# Reading a nanobody interface with an I36 family protein

The target is a protein of peptidase inhibitor family I36 from Micrococcaceae, or possibly one domain of it. The site is a patch of strands and glycine-rich loops, offering exposed backbone alongside aromatic and aliphatic side chains.

Target sequence: MRVFKAGLMTVAAAFAGIAGVATPAQAATGWDRCEVGYFCAFTGPNGTGVIAQYKVGDPDLSDGIGPTGMDDNIESIWNRTGSMWAVHRQIGGQQGWAMGAGAKLGYLGDFANRISVITRY

Starting nanobody (VHH) sequence: QVQLVESGGGLVQPGGSLRLSCAASGFTFSDLQMNWVRQPPGKGLEWVSGISWEGGIPVYADSVEGRFTIIRDNDKKMVYLQMTSLKTEDTAVYYCAKDRGTLGADPLDPLDHEGQGTQVTVSS

Predicted starting complex, target first:
Amino acid sequence: MRVFKAGLMTVAAAFAGIAGVATPAQAATGWDRCEVGYFCAFTGPNGTGVIAQYKVGDPDLSDGIGPTGMDDNIESIWNRTGSMWAVHRQIGGQQGWAMGAGAKLGYLGDFANRISVITRY
Amino acid sequence: QVQLVESGGGLVQPGGSLRLSCAASGFTFSDLQMNWVRQPPGKGLEWVSGISWEGGIPVYADSVEGRFTIIRDNDKKMVYLQMTSLKTEDTAVYYCAKDRGTLGADPLDPLDHEGQGTQVTVSS
Repeated sequence: MRVFKAGLMTVAAAFAGIAGVATPAQAATGWDRCEVGYFCAFTGPNGTGVIAQYKVGDPDLSDGIGPTGMDDNIESIWNRTGSMWAVHRQIGGQQGWAMGAGAKLGYLGDFANRISVITRY
Repeated sequence: QVQLVESGGGLVQPGGSLRLSCAASGFTFSDLQMNWVRQPPGKGLEWVSGISWEGGIPVYADSVEGRFTIIRDNDKKMVYLQMTSLKTEDTAVYYCAKDRGTLGADPLDPLDHEGQGTQVTVSS
């Protein structure tokens, strides 16, 4: 799911069933949308909501450069890169939360909906 | 002077458990994220787990999530790693590490590990 412009939200619709089976076919949802080699941010907990995928850091999530709609809107992350990353609550702020290679965090506690910077090391 | 002293390693069979400890001194422990990193034989360092200073929120590498638990005790300046369901791939020297206080000050290595580490060997 790509991120829309600020202020717009698109949610996944329920999927219709496949012929001959009562259950609907499931599109990729949740964590599996995060491709190997990316740091992924999600607007819902546990890999839900809108996804953004990063190969490089974003020093200002609000500036319209890179994926949009993530400033103060991130609730979960998965680092599928081989690099150390960090998330920060303020642009230029000193205190960051390191998200090492393979880090997967379904709930962000005090960082939920407060992340404005993503750094790759 | 910063000191990080790891202990609790040993030889264990696959499926076994160990609890690692890290005693910290020489810095303001409660202000920093604390981490475990490991170095498998013949390989570079890889990050295992971290725990935030505020609220003590743990984060894990996907490969250890559900098997390892990181715990911090700010009063005792201790960090622990409870390891269960150990695999041969977990064989490594384990180090605790602090952040450098300013993430982004060193774009190649934001974590400090100063101790000798503790050897964990998982072998059948």

The starting binder lies across target residues including M84, W97, A98, L105 and Y121. Numbering is sequential along each chain and follows no antibody scheme. All structures and binding outcomes here are predictions, with no experimental measurements behind them. Each variant is built on and compared with the current lead, initially the starting design.

## 1. G101E/P110N

In the binder's CDR3 loop, G101 grazes target Q94, while P110 rests against target M84 and Y121. Is the G101E/P110N variant predicted to be a stronger binder?

Prediction: No, it's a weaker binder. No reliable bound structure emerges. Both substitutions add polarity and change backbone flexibility, so either could be responsible.

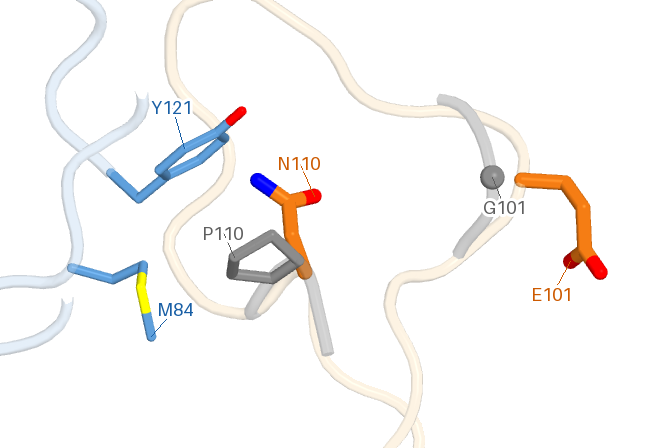
G101E/P110N is overlaid on the earlier pose near target M84 and Y121, with old side chains gray, new ones orange and target residues blue. These views use one predicted model apiece and draw its polar contacts as dashes; the text goes by what most predictions agree on, which may be fewer bonds.

## 2. Q33M

Q33, in the binder's CDR1, touches target A98 and hydrogen-bonds to its backbone. Is Q33M expected to harm binding?

Prediction: Yes, it is likely harmful. The variant's placement is uncertain, but methionine lacks glutamine's amide, so losing that hydrogen bond is a plausible cause.

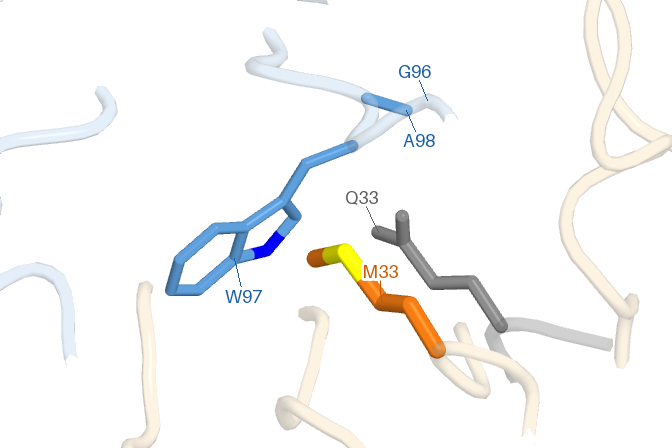
Q33M is shown with target G96, W97 and A98.

## 3. T102Y

Binder T102, in CDR3, lies against target loop residue Q94. Is the T102Y variant predicted to lose affinity for the target?

Prediction: Yes, affinity is lost. The new contacts cannot be assigned with confidence. A tyrosine ring may be too bulky where the compact threonine sits.

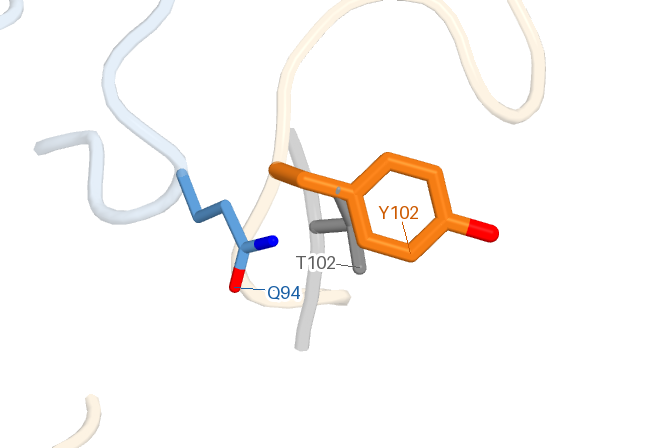
T102Y is shown beside target Q94.

## 4. G101I

Binder G101 has no side chain and only brushes target Q94. Is the computed effect of G101I on affinity positive, negative, or null?

Prediction: Negative. The complex is poorly defined. Branched isoleucine may crowd the interface or restrict a bend that glycine allows.

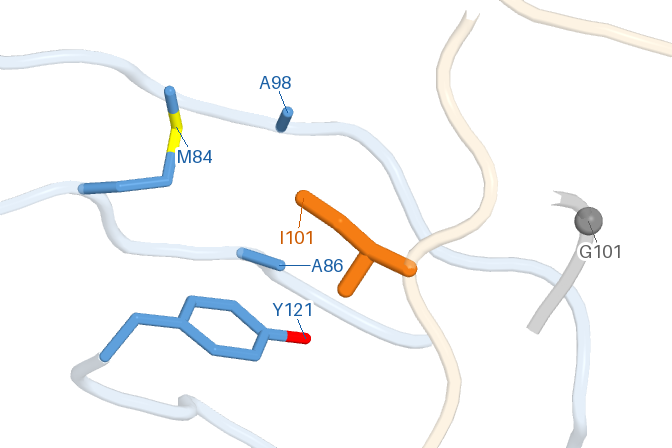
G101I is overlaid on the earlier pose with target M84, A86, A98 and Y121.

## 5. P58D

P58, at the end of the binder's CDR2, makes marginal contact with target L105. Is the binder expected to bind the target better with P58D?

Prediction: No, worse. No dependable pose results, and so faint an original contact explains little. Proline may help by holding the neighboring binder residues I57 and V59 in place.

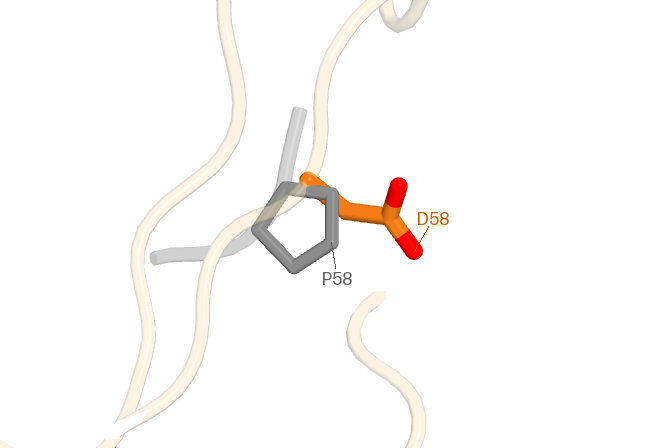
P58D is shown with no target residue close enough to draw.

## 6. Q33F/L103W

Binder Q33 contacts target A98 and hydrogen-bonds to its backbone, while CDR3 residue L103 lies along target G96, W97 and A98. Is the Q33F/L103W variant modelled as a stronger binder?

Prediction: No, it's weaker. Its binding geometry is unresolved. Like methionine, phenylalanine cannot supply the Q33 hydrogen bond, but its effect cannot be separated from that of the bulky tryptophan.

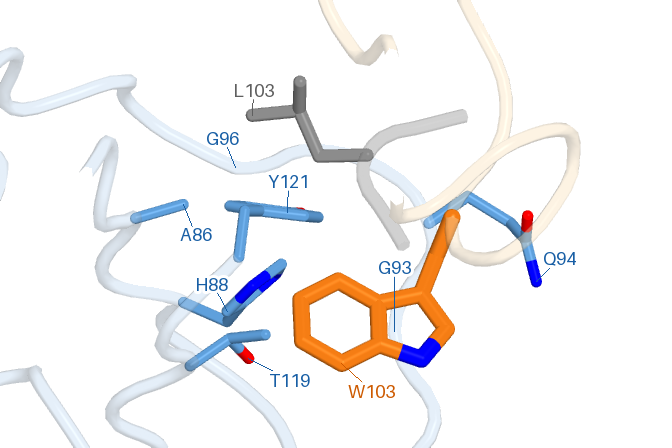
L103W is overlaid on the earlier pose with target A86, H88, G93, Q94, G96, T119 and Y121.

## 7. D106G/P110R

In CDR3, binder D106 skims target Y121, and P110 sits against target M84 and Y121. Is D106G/P110R predicted to be harmful to binding?

Prediction: Yes, it is likely harmful. The variant has no trustworthy placement. A long, charged arginine may suit this largely nonpolar patch poorly, though the added glycine could also loosen the loop.

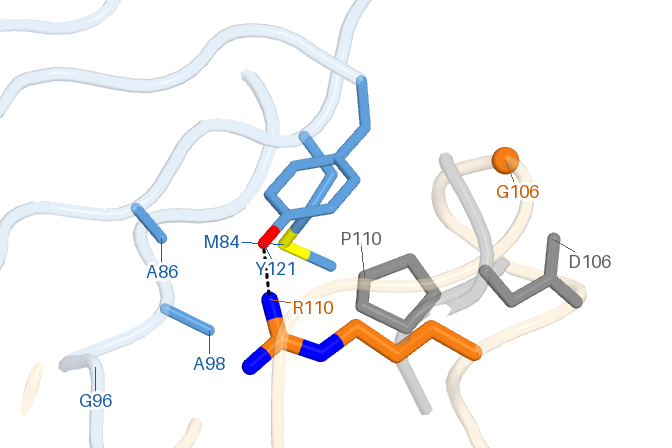
D106G/P110R is shown with target M84, A86, G96, A98 and Y121.

## 8. G101A

Alanine adds a methyl group at binder G101, which lightly touches target Q94. Is the G101A variant expected to lose affinity?

Prediction: Yes, it loses affinity. The bound arrangement is again uncertain. Since alanine, isoleucine and the pair containing glutamate all fare worse, the loop probably needs glycine's backbone freedom or has no room for a side chain here.

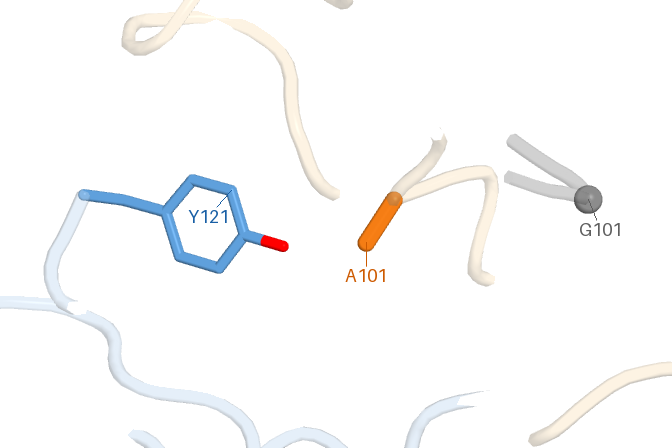
G101A is overlaid on the earlier pose near target Y121.

## 9. V59L

Binder V59, just after CDR2, nestles against target A103 and L105. Is the modelled effect of V59L on affinity positive, negative, or null?

Prediction: Negative. Leucine's contacts cannot be established. Both residues are hydrophobic, so shape probably matters: valine is shorter and better suited to an extended strand.

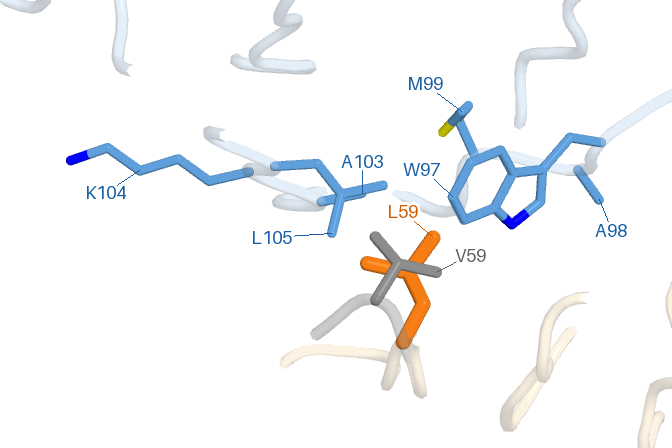
V59L is shown with target W97, A98, M99, A103, K104 and L105.

## 10. L103Y/P107F

Binder L103 contacts target G96, W97 and A98, while P107, further along CDR3, just reaches target Y121. Is the binder predicted to bind better with L103Y/P107F?

Prediction: Yes, far better. This variant becomes the current lead, and both substitutions carry forward. Y103 fits against target A86, H88, G96 and Y121, and its backbone hydrogen-bonds to that of target G93. F107 only grazes Y121.

Elsewhere, binder D99 gains a hydrogen bond to the backbone of target A98, and binder P110 gains packing against A98. Binder Q33 gives up its packing with A98, as does W53 with target Q95 and G96. The contacts suggest that tyrosine's ring seats CDR3 more favorably, but neither substitution is tested alone, so the gain belongs to the pair.

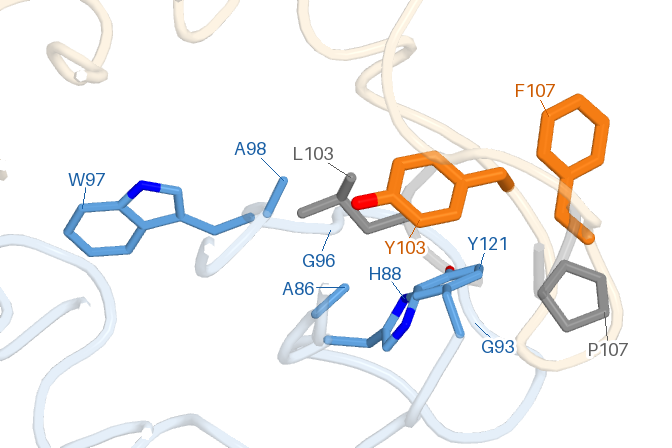
L103Y/P107F is shown with the old binder overlaid on the new pose, among target A86, H88, G93, G96, W97, A98 and Y121.

## 11. L108F/P110R

In the current lead's CDR3, L108 brushes target Y121, and P110 rests on target M84, A98 and Y121. Is the L108F/P110R variant expected to be a stronger binder?

Prediction: No, it's a far weaker binder. No convincing complex forms. Arginine at 110 now appears in two weaker variants, which casts suspicion on it, although L108F may contribute.

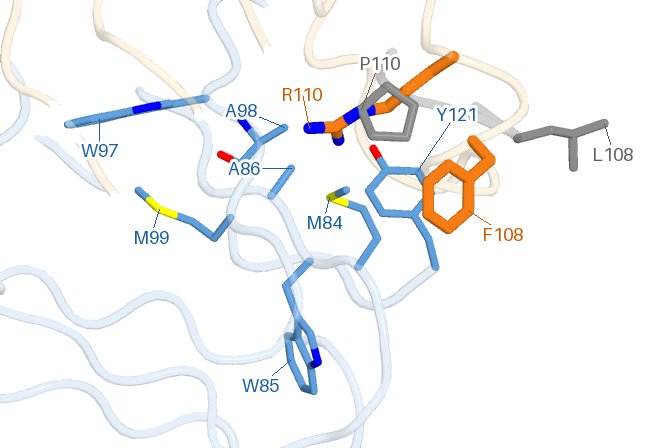
L108F/P110R is overlaid on the earlier pose with target M84, W85, A86, W97, A98, M99 and Y121.

## 12. S52F

Binder S52, in CDR2, sits against target W97. Is S52F expected to be harmful to binding?

Prediction: Yes, it is likely harmful. F52 still touches W97 and also reaches target F111, so the contacts do not explain the loss. The large ring may strain a space better suited to serine.

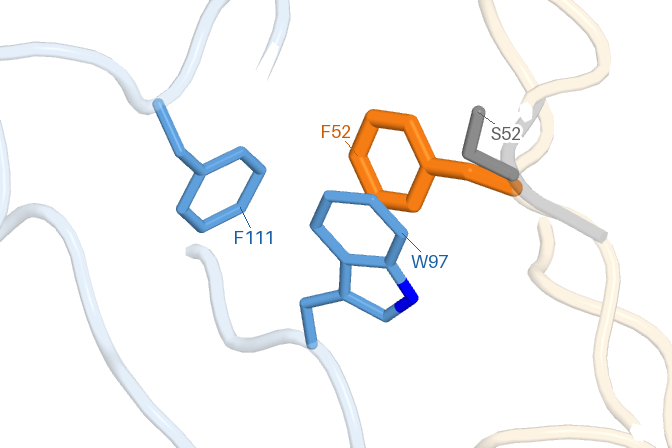
S52F is shown with target W97 and F111.

## 13. P110D

Binder P110 presses its ring against target M84, A98 and Y121. Is the P110D variant computed to lose affinity?

Prediction: Yes, a great deal of affinity is lost. The binder cannot be placed reliably. This substitution isolates position 110, and every variant replacing its proline fares worse. The patch probably favors a compact nonpolar ring, which may also brace CDR3.

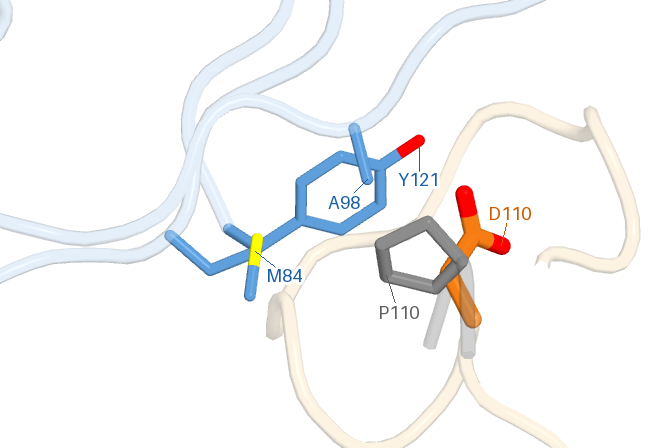
P110D is overlaid on the earlier pose with target M84, A98 and Y121.

## 14. L108E

Binder L108 lies at the interface's edge, in glancing contact with target Y121. Is the predicted effect of L108E on affinity positive, negative, or null?

Prediction: Positive. L108E joins the current lead. E108 likewise only skims Y121, so direct contacts do not account for the gain. Glutamate may suit a water-exposed position better than leucine does.

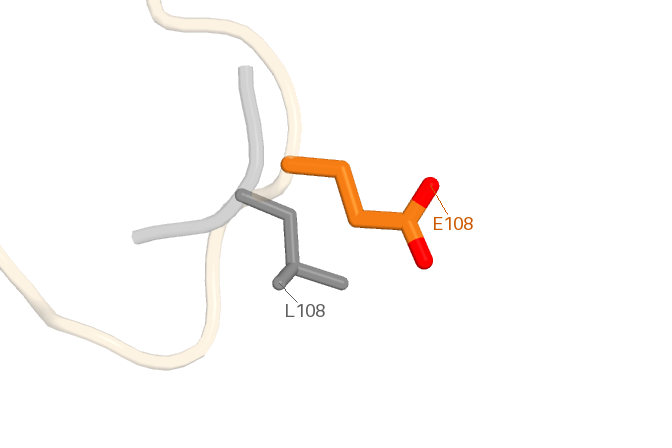
L108E is shown with no target residue near enough to draw.

## 15. D109S

Binder D109, next to P110 in CDR3, scarcely meets target Y121. Is the binder expected to bind the target better with D109S?

Prediction: Yes, better. D109S is kept in the current lead. S109 remains peripheral, but binder D99 now packs against target G96, the G101 backbone hydrogen-bonds to target H88, and P110 reaches target A86. Removing a negative charge beside E108 may let the loop settle more closely.

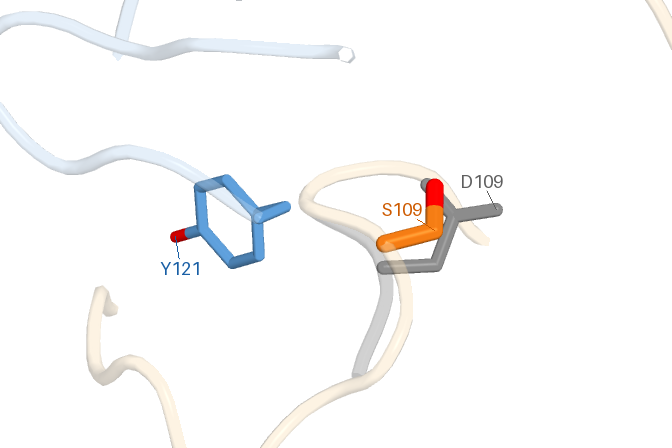
D109S is shown near target Y121.

## What this target wants from a binder

The best design overall carries L103Y/P107F/L108E/D109S. It is predicted to bind far better than the start, and its interface is modelled with confidence.

Final sequence: QVQLVESGGGLVQPGGSLRLSCAASGFTFSDLQMNWVRQPPGKGLEWVSGISWEGGIPVYADSVEGRFTIIRDNDKKMVYLQMTSLKTEDTAVYYCAKDRGTYGADFESPLDHEGQGTQVTVSS

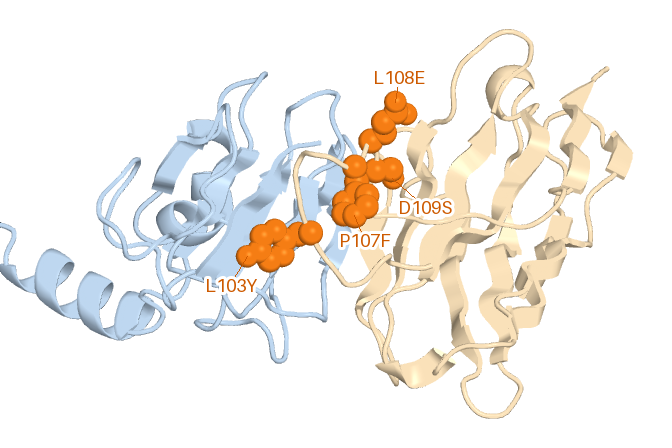
The whole final complex shows the target in pale blue and the binder in pale orange, with side chains that differ from the start as orange spheres.

The predictions favor close nonpolar packing combined with hydrogen bonds to the target's exposed backbone. In CDR3, they favor proline at 110, against target M84, A86, A98 and Y121, and glycine at 101, beside target H88. Tyrosine at 103 is favored as a pair with F107. In the final complex, Y103 contacts target H88, G92 and V117 and hydrogen-bonds to the G92 backbone. At the edge, the polar side chains of E108 and S109 are preferred.

Binder Q33 and D99 supply polar groups to the backbone of target A98 and G96, respectively. A small serine at 52 suits target W97, and a short valine at 59 suits target A103 and L105. Binder W47, W53, I57 and L111 add hydrophobic packing, though no variant tests them.

The predictions argue against adding a side chain at 101, removing the amide at 33, making 110 polar or charged, putting aspartate at 58, or adding bulk at 52, 59 or 102.